# Mutating a minibinder against a DUF1653 protein

The target is a DUF1653 domain-containing protein from Katanobacteria, possibly just one domain of it.

Target sequence: MSHTSQEELQSRIHDACQRVDVSATYFHYKDIDRLKPYKIVSIALDEATEEVCVVYQAQYGERLTWIRTVQDFCSNVEVENVELARFSR

Starting binder sequence: SEEELQEQISELQERIKQLAAAARLYIRKLREAKESGASDEEIEALIERIIRVLGQLVEVAKEFLAKSGNGEAFRSIMRNHGRLARQLIEVLRQ

Predicted complex (target, then binder):
Amino acid sequence: MSHTSQEELQSRIHDACQRVDVSATYFHYKDIDRLKPYKIVSIALDEATEEVCVVYQAQYGERLTWIRTVQDFCSNVEVENVELARFSR
Amino acid sequence: SEEELQEQISELQERIKQLAAAARLYIRKLREAKESGASDEEIEALIERIIRVLGQLVEVAKEFLAKSGNGEAFRSIMRNHGRLARQLIEVLRQ
Repeated sequence: MSHTSQEELQSRIHDACQRVDVSATYFHYKDIDRLKPYKIVSIALDEATEEVCVVYQAQYGERLTWIRTVQDFCSNVEVENVELARFSR
Repeated sequence: SEEELQEQISELQERIKQLAAAARLYIRKLREAKESGASDEEIEALIERIIRVLGQLVEVAKEFLAKSGNGEAFRSIMRNHGRLARQLIEVLRQ
């Protein structure tokens, strides 16, 4: 298995909680009208990869729960030569 | 608090970038749709969407000014808005 200590894993979770406000509502960059809010359910570790992930739930439609790595959730996307946050508050 | 205000200002700035980028994207799609002979319905939907986005941009810019007091940044945003509005008009005249 991984040789990553629990101390290192907990540090990664702590860092993720500094980047993702678990109490905030987020919107995807394509949601121009901000009609599709997401709430953060938890920050979790992927057991297989030991990557830190954001578990988030749609507050619209069928209220599906989604998962992305924190790196991906917090990444930027380029739209018309403008760098936008993939998810924003 | 001051921290909460700065967070709100930062969120508005991100929103402004998003709206400006969306307007540019939809204007480009409108130009492409006209060049490809898209239906009147498709053309009208794109126009309606662009006008809505440009209106939202103005409203968010006003909120940014109210919270930040940053007139220079506000004027820059409004010049960009004007530029986008002119691009829409140019496409419509083609």

All structures and binding outcomes here are computed, and none is measured.

1. Upon E11L+Q56M+E63D, the complex is predicted to form more readily. On the binder's first helix, L11 still rests against target R89 but gives up the glutamate's salt bridge. On the second, M56 trades a hydrogen bond to target D33 for a light touch on I32 and D33, while position 63 stays clear of the target. Binder K17 also gains contact with target L84. No single mutation can take the credit, and all three carry forward as the reference, the best design so far.

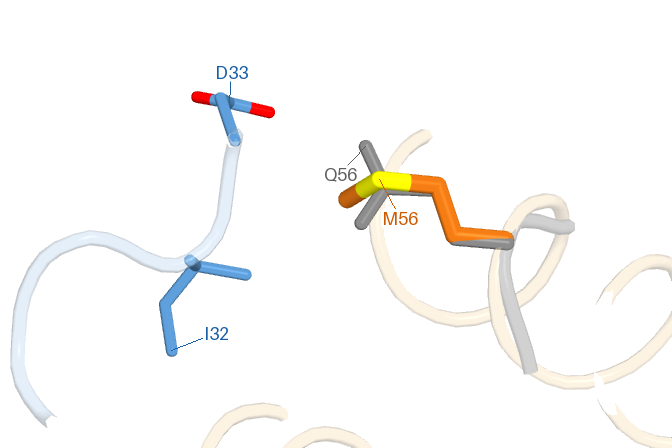
Q56M beside target I32 and D33, with the old side chain in gray, the new one in orange and target residues in blue. Only one of the repeated predictions is pictured each time, with dashes for its possible hydrogen bonds; the description keeps to bonds found in a majority of the models.

2. R15I+L25F+R28Q likely makes the binder far looser than the reference. Before the change, R15 hydrogen-bonds to the backbone of target I32 and lies against R34, L25 leans on target E80, and R28 forms a salt bridge with E80. The mutant has no reliable modelled placement. Removing both arginines plausibly loosens the first helix at two separate points, though F25 may contribute.

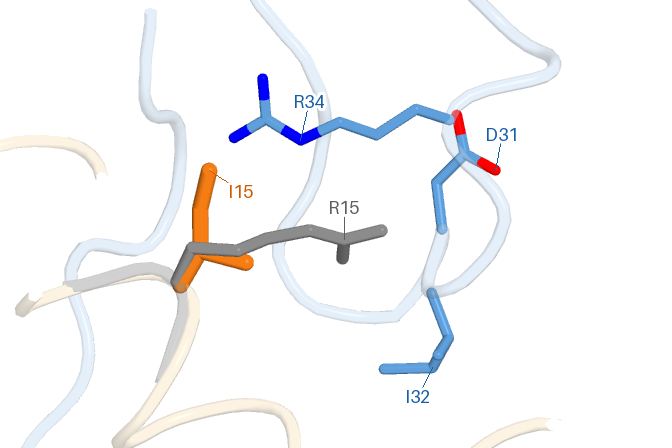
R15I laid onto the earlier design's pose, with target D31, I32 and R34.

3. For E7Q+R52Y+M56P, the computed call is far worse. Binder E7 and R52 form salt bridges with target R89 and D33, respectively, and their neutral replacements only graze those partners. P56 loses touch with the target, and proline can also distort a helix. Any of these changes could account for the drop.

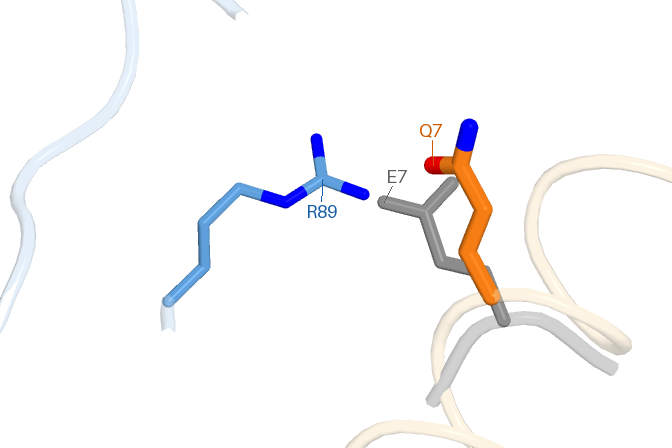
E7Q with target R89.

4. Upon L88F, the complex is predicted to form about as readily. Neither side chain at this third-helix position makes lasting contact with the target, so the ring adds nothing to the interface. The reference stays.

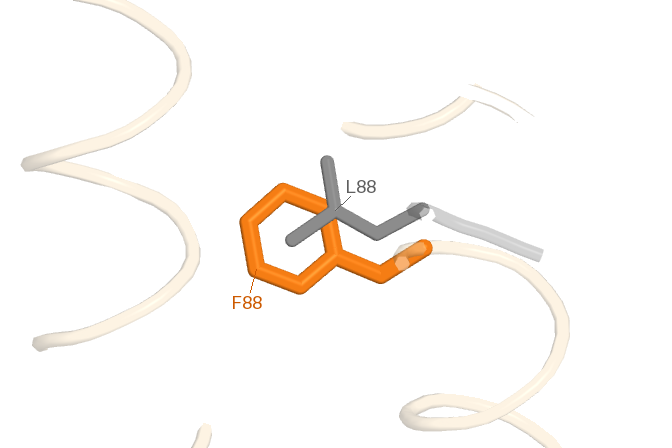
L88F, with no target residue near enough to draw.

5. L84I likely leaves the binder neither tighter nor looser. This is the binder's own L84, also on the third helix. The swap keeps it hydrophobic and off the interface, and is not kept.

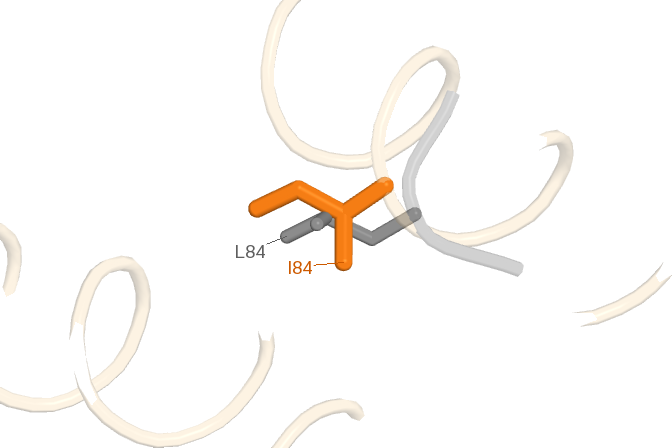
Binder L84I, with no target residue close by.

6. For A21Y, the predicted call is worse. The first helix's A21 fits against target V79 and V82. Tyrosine keeps V79 and reaches target Y29 and L84, but leaves V82. Binder Q18 also loses target L84, and binder R24 and L25 no longer rest on E80. The ring seems to win its contacts at its neighbors' expense.

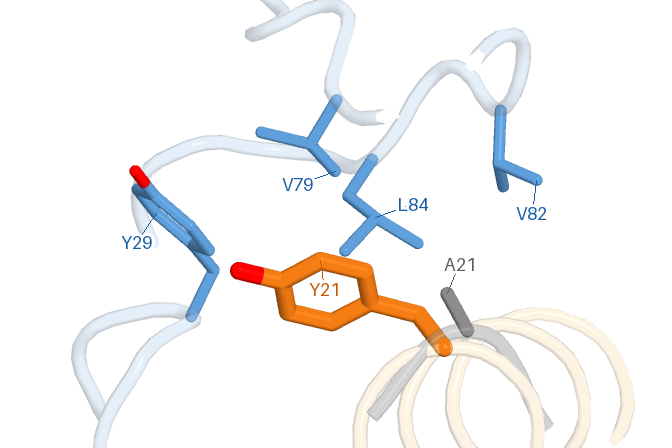
A21Y among target Y29, V79, V82 and L84.

7. Upon K17E, the complex is predicted to form far less readily. Binder K17 lays its long chain against target V82 and L84 and hydrogen-bonds to the backbone of E83. Glutamate only skims these residues, and binder E14 loses its hydrogen bond to the backbone of target A85. Shorter, negative and unable to donate a hydrogen bond from its side chain, glutamate appears poorly suited to this strand.

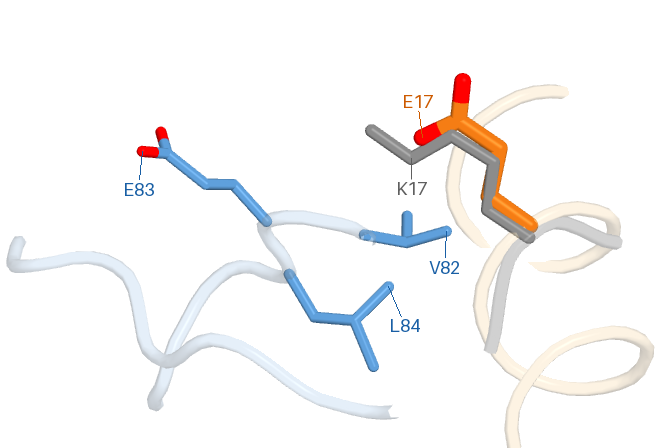
K17E beside target V82, E83 and L84.

8. K62R likely leaves binding about as tight as the reference's. This second-helix position keeps its positive charge and engages the target in neither form. The mutation is dropped.

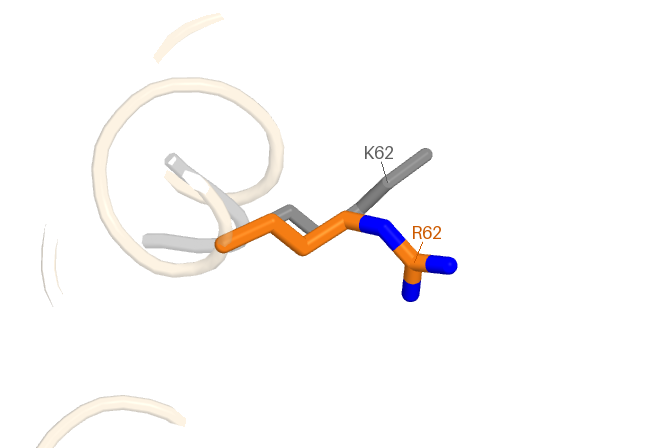
K62R, with no target residue in drawing range.

9. For E3A, the computed call is no real difference. Near the start of the first helix, neither glutamate nor alanine holds on to the target, so this charge looks dispensable. The reference is unchanged.

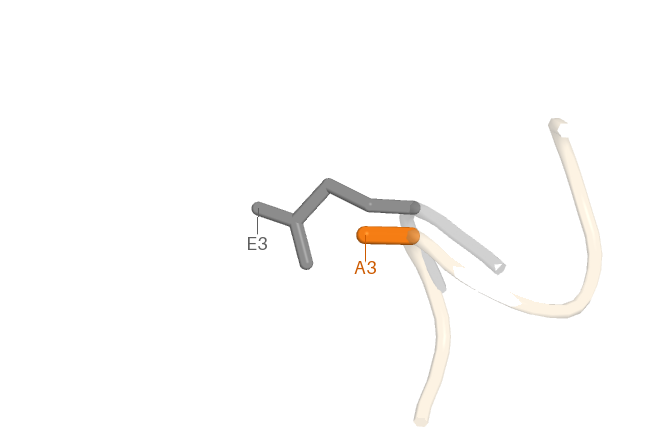
E3A, with no target residue nearby.

10. Upon A22L, the complex is predicted to form less readily. Binder A22, on the first helix, touches target I32, whereas leucine meets Y29 instead. Binder Q18 also shifts its packing from I32 to Y29, and E14 loses its hydrogen bond to target A85. Binder L25 and V53 pick up target V79 and I32, respectively, but the rearrangement apparently costs more than it returns.

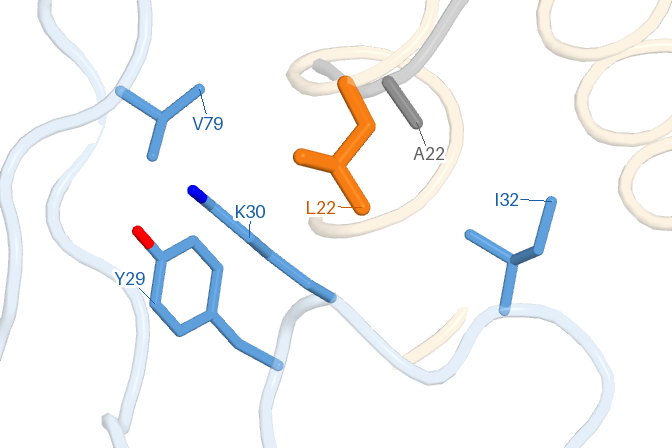
A22L with target Y29, K30, I32 and V79.

11. A22F likely makes the binder tighter than the reference. Phenylalanine keeps alanine's contact with target I32 and extends to Y29, K30, V79 and L84, bridging a loop and the neighboring strands. Its broad, flat ring seems to fit this largely hydrophobic patch in a way branched leucine does not. The E14 hydrogen bond to target A85 disappears here too, so that bond is probably not essential. This mutant becomes the reference.

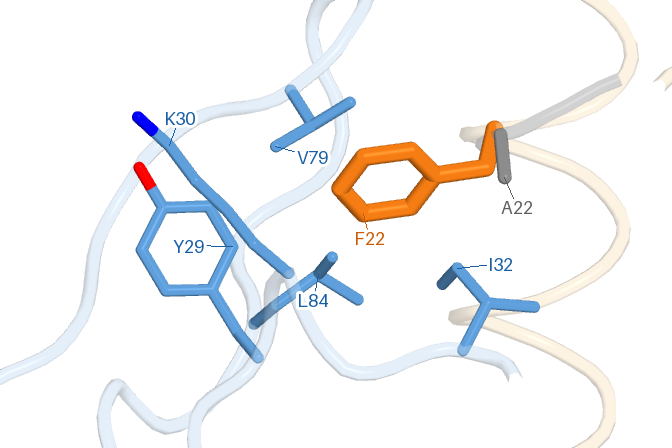
A22F among target Y29, K30, I32, V79 and L84.

12. For E7Q+F22M+R28K, the predicted call is far worse. M22 retains only target I32 from the ring's patch, Q7 loses the salt bridge to target R89, and K28 replaces the one to E80 with packing and a backbone hydrogen bond. The binder shifts: its E14 now pairs with R89, but R15 loses its hold on target I32 and R34, and K17 leaves V82. The blame cannot be divided among the mutations.

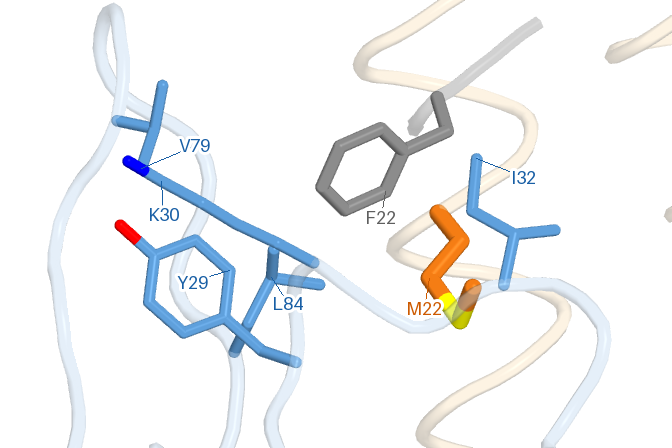
F22M with target Y29, K30, I32, V79 and L84.

13. Upon L11E+F22A+M56Q, the complex is predicted to form less readily. These reversions restore E11's salt bridge with target R89 and Q56's hydrogen bond to target D33. In exchange, position 56 no longer nestles against target I32, and position 22 touches I32 alone. The regained polar contacts apparently cannot replace the lost packing, consistent with the predicted benefit of A22F by itself.

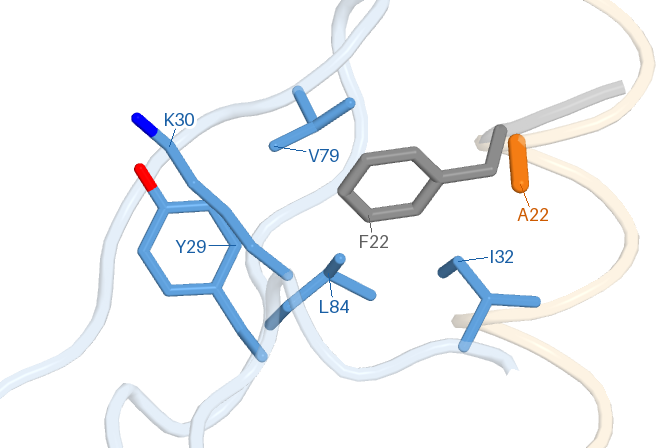
F22A with target Y29, K30, I32, V79 and L84.

14. L25Y likely makes the binder neither tighter nor looser. In the current reference, L25 lies against target V79 and E80, and tyrosine keeps only E80. The position seems to tolerate a ring without profiting from it, so leucine stays.

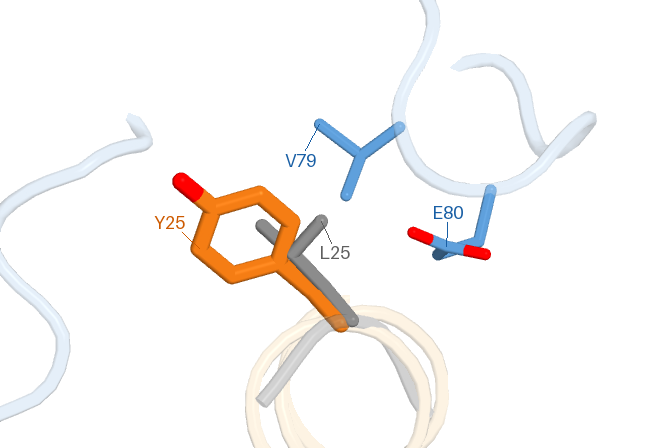
L25Y beside target V79 and E80.

15. For L19E, the computed call is far worse. Binder L19, on the first helix, only brushes target I32. Glutamate makes fuller contact, but binder R15 loses its hydrogen bond to the I32 backbone. Pressing a charge against a hydrophobic side chain may be costly, and losing leucine could also unsettle the binder's own core.

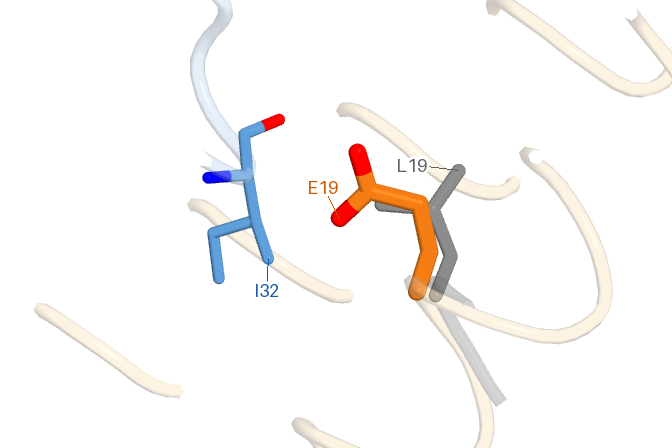
L19E next to target I32.

16. Upon L19I, the complex is predicted to form about as readily. Isoleucine gives up the faint contact with target I32, while binder M56 gains one with target D33. Set beside L19E, this suggests that being hydrophobic matters more here than touching the target. The reference stays.

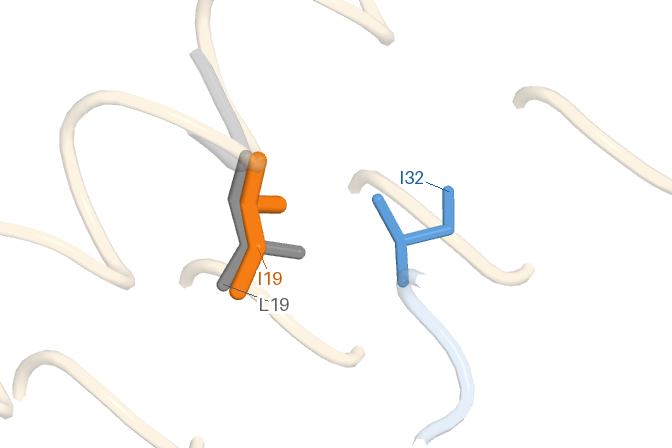
L19I with target I32.

The best design overall is mutant 11, carrying E11L+A22F+Q56M+E63D. It is predicted to bind far better than the start, with a confidently modelled interface.

Final binder sequence: SEEELQEQISLLQERIKQLAAFARLYIRKLREAKESGASDEEIEALIERIIRVLGMLVEVAKDFLAKSGNGEAFRSIMRNHGRLARQLIEVLRQ

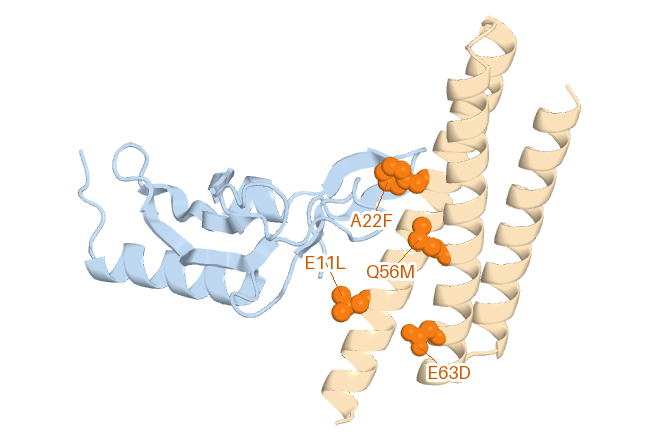
The final complex, with the target in pale blue, the binder in pale orange and side chains that differ from the start as orange spheres.

For this target, the predictions favor an interface carried mainly by the binder's first helix. Position 22 does best with phenylalanine, spanning target Y29, K30, I32, V79 and L84. Beside it, position 21 favors small alanine against target V79 and V82, and position 17 favors lysine along target V82, E83 and L84. Position 19 accepts leucine or isoleucine, and position 25 leucine or tyrosine.

Around this center, the favored designs pair opposite charges: binder E7 with target R89, R28 with target E80, and second-helix R49 and R52 with target D33. Binder R15 and Q18 hydrogen-bond to the target's loop backbone, while L11 and M56 rest against target R89 and I32, respectively. These residues were changed only in groups or not at all, so their individual value is uncertain.

The predictions argue against glutamate at 17 or 19, tyrosine at 21, leucine at 22, and combined changes that remove the surrounding salt bridges. The swaps tried away from the interface, at binder positions 3, 62, 84 and 88, offer no predicted gain.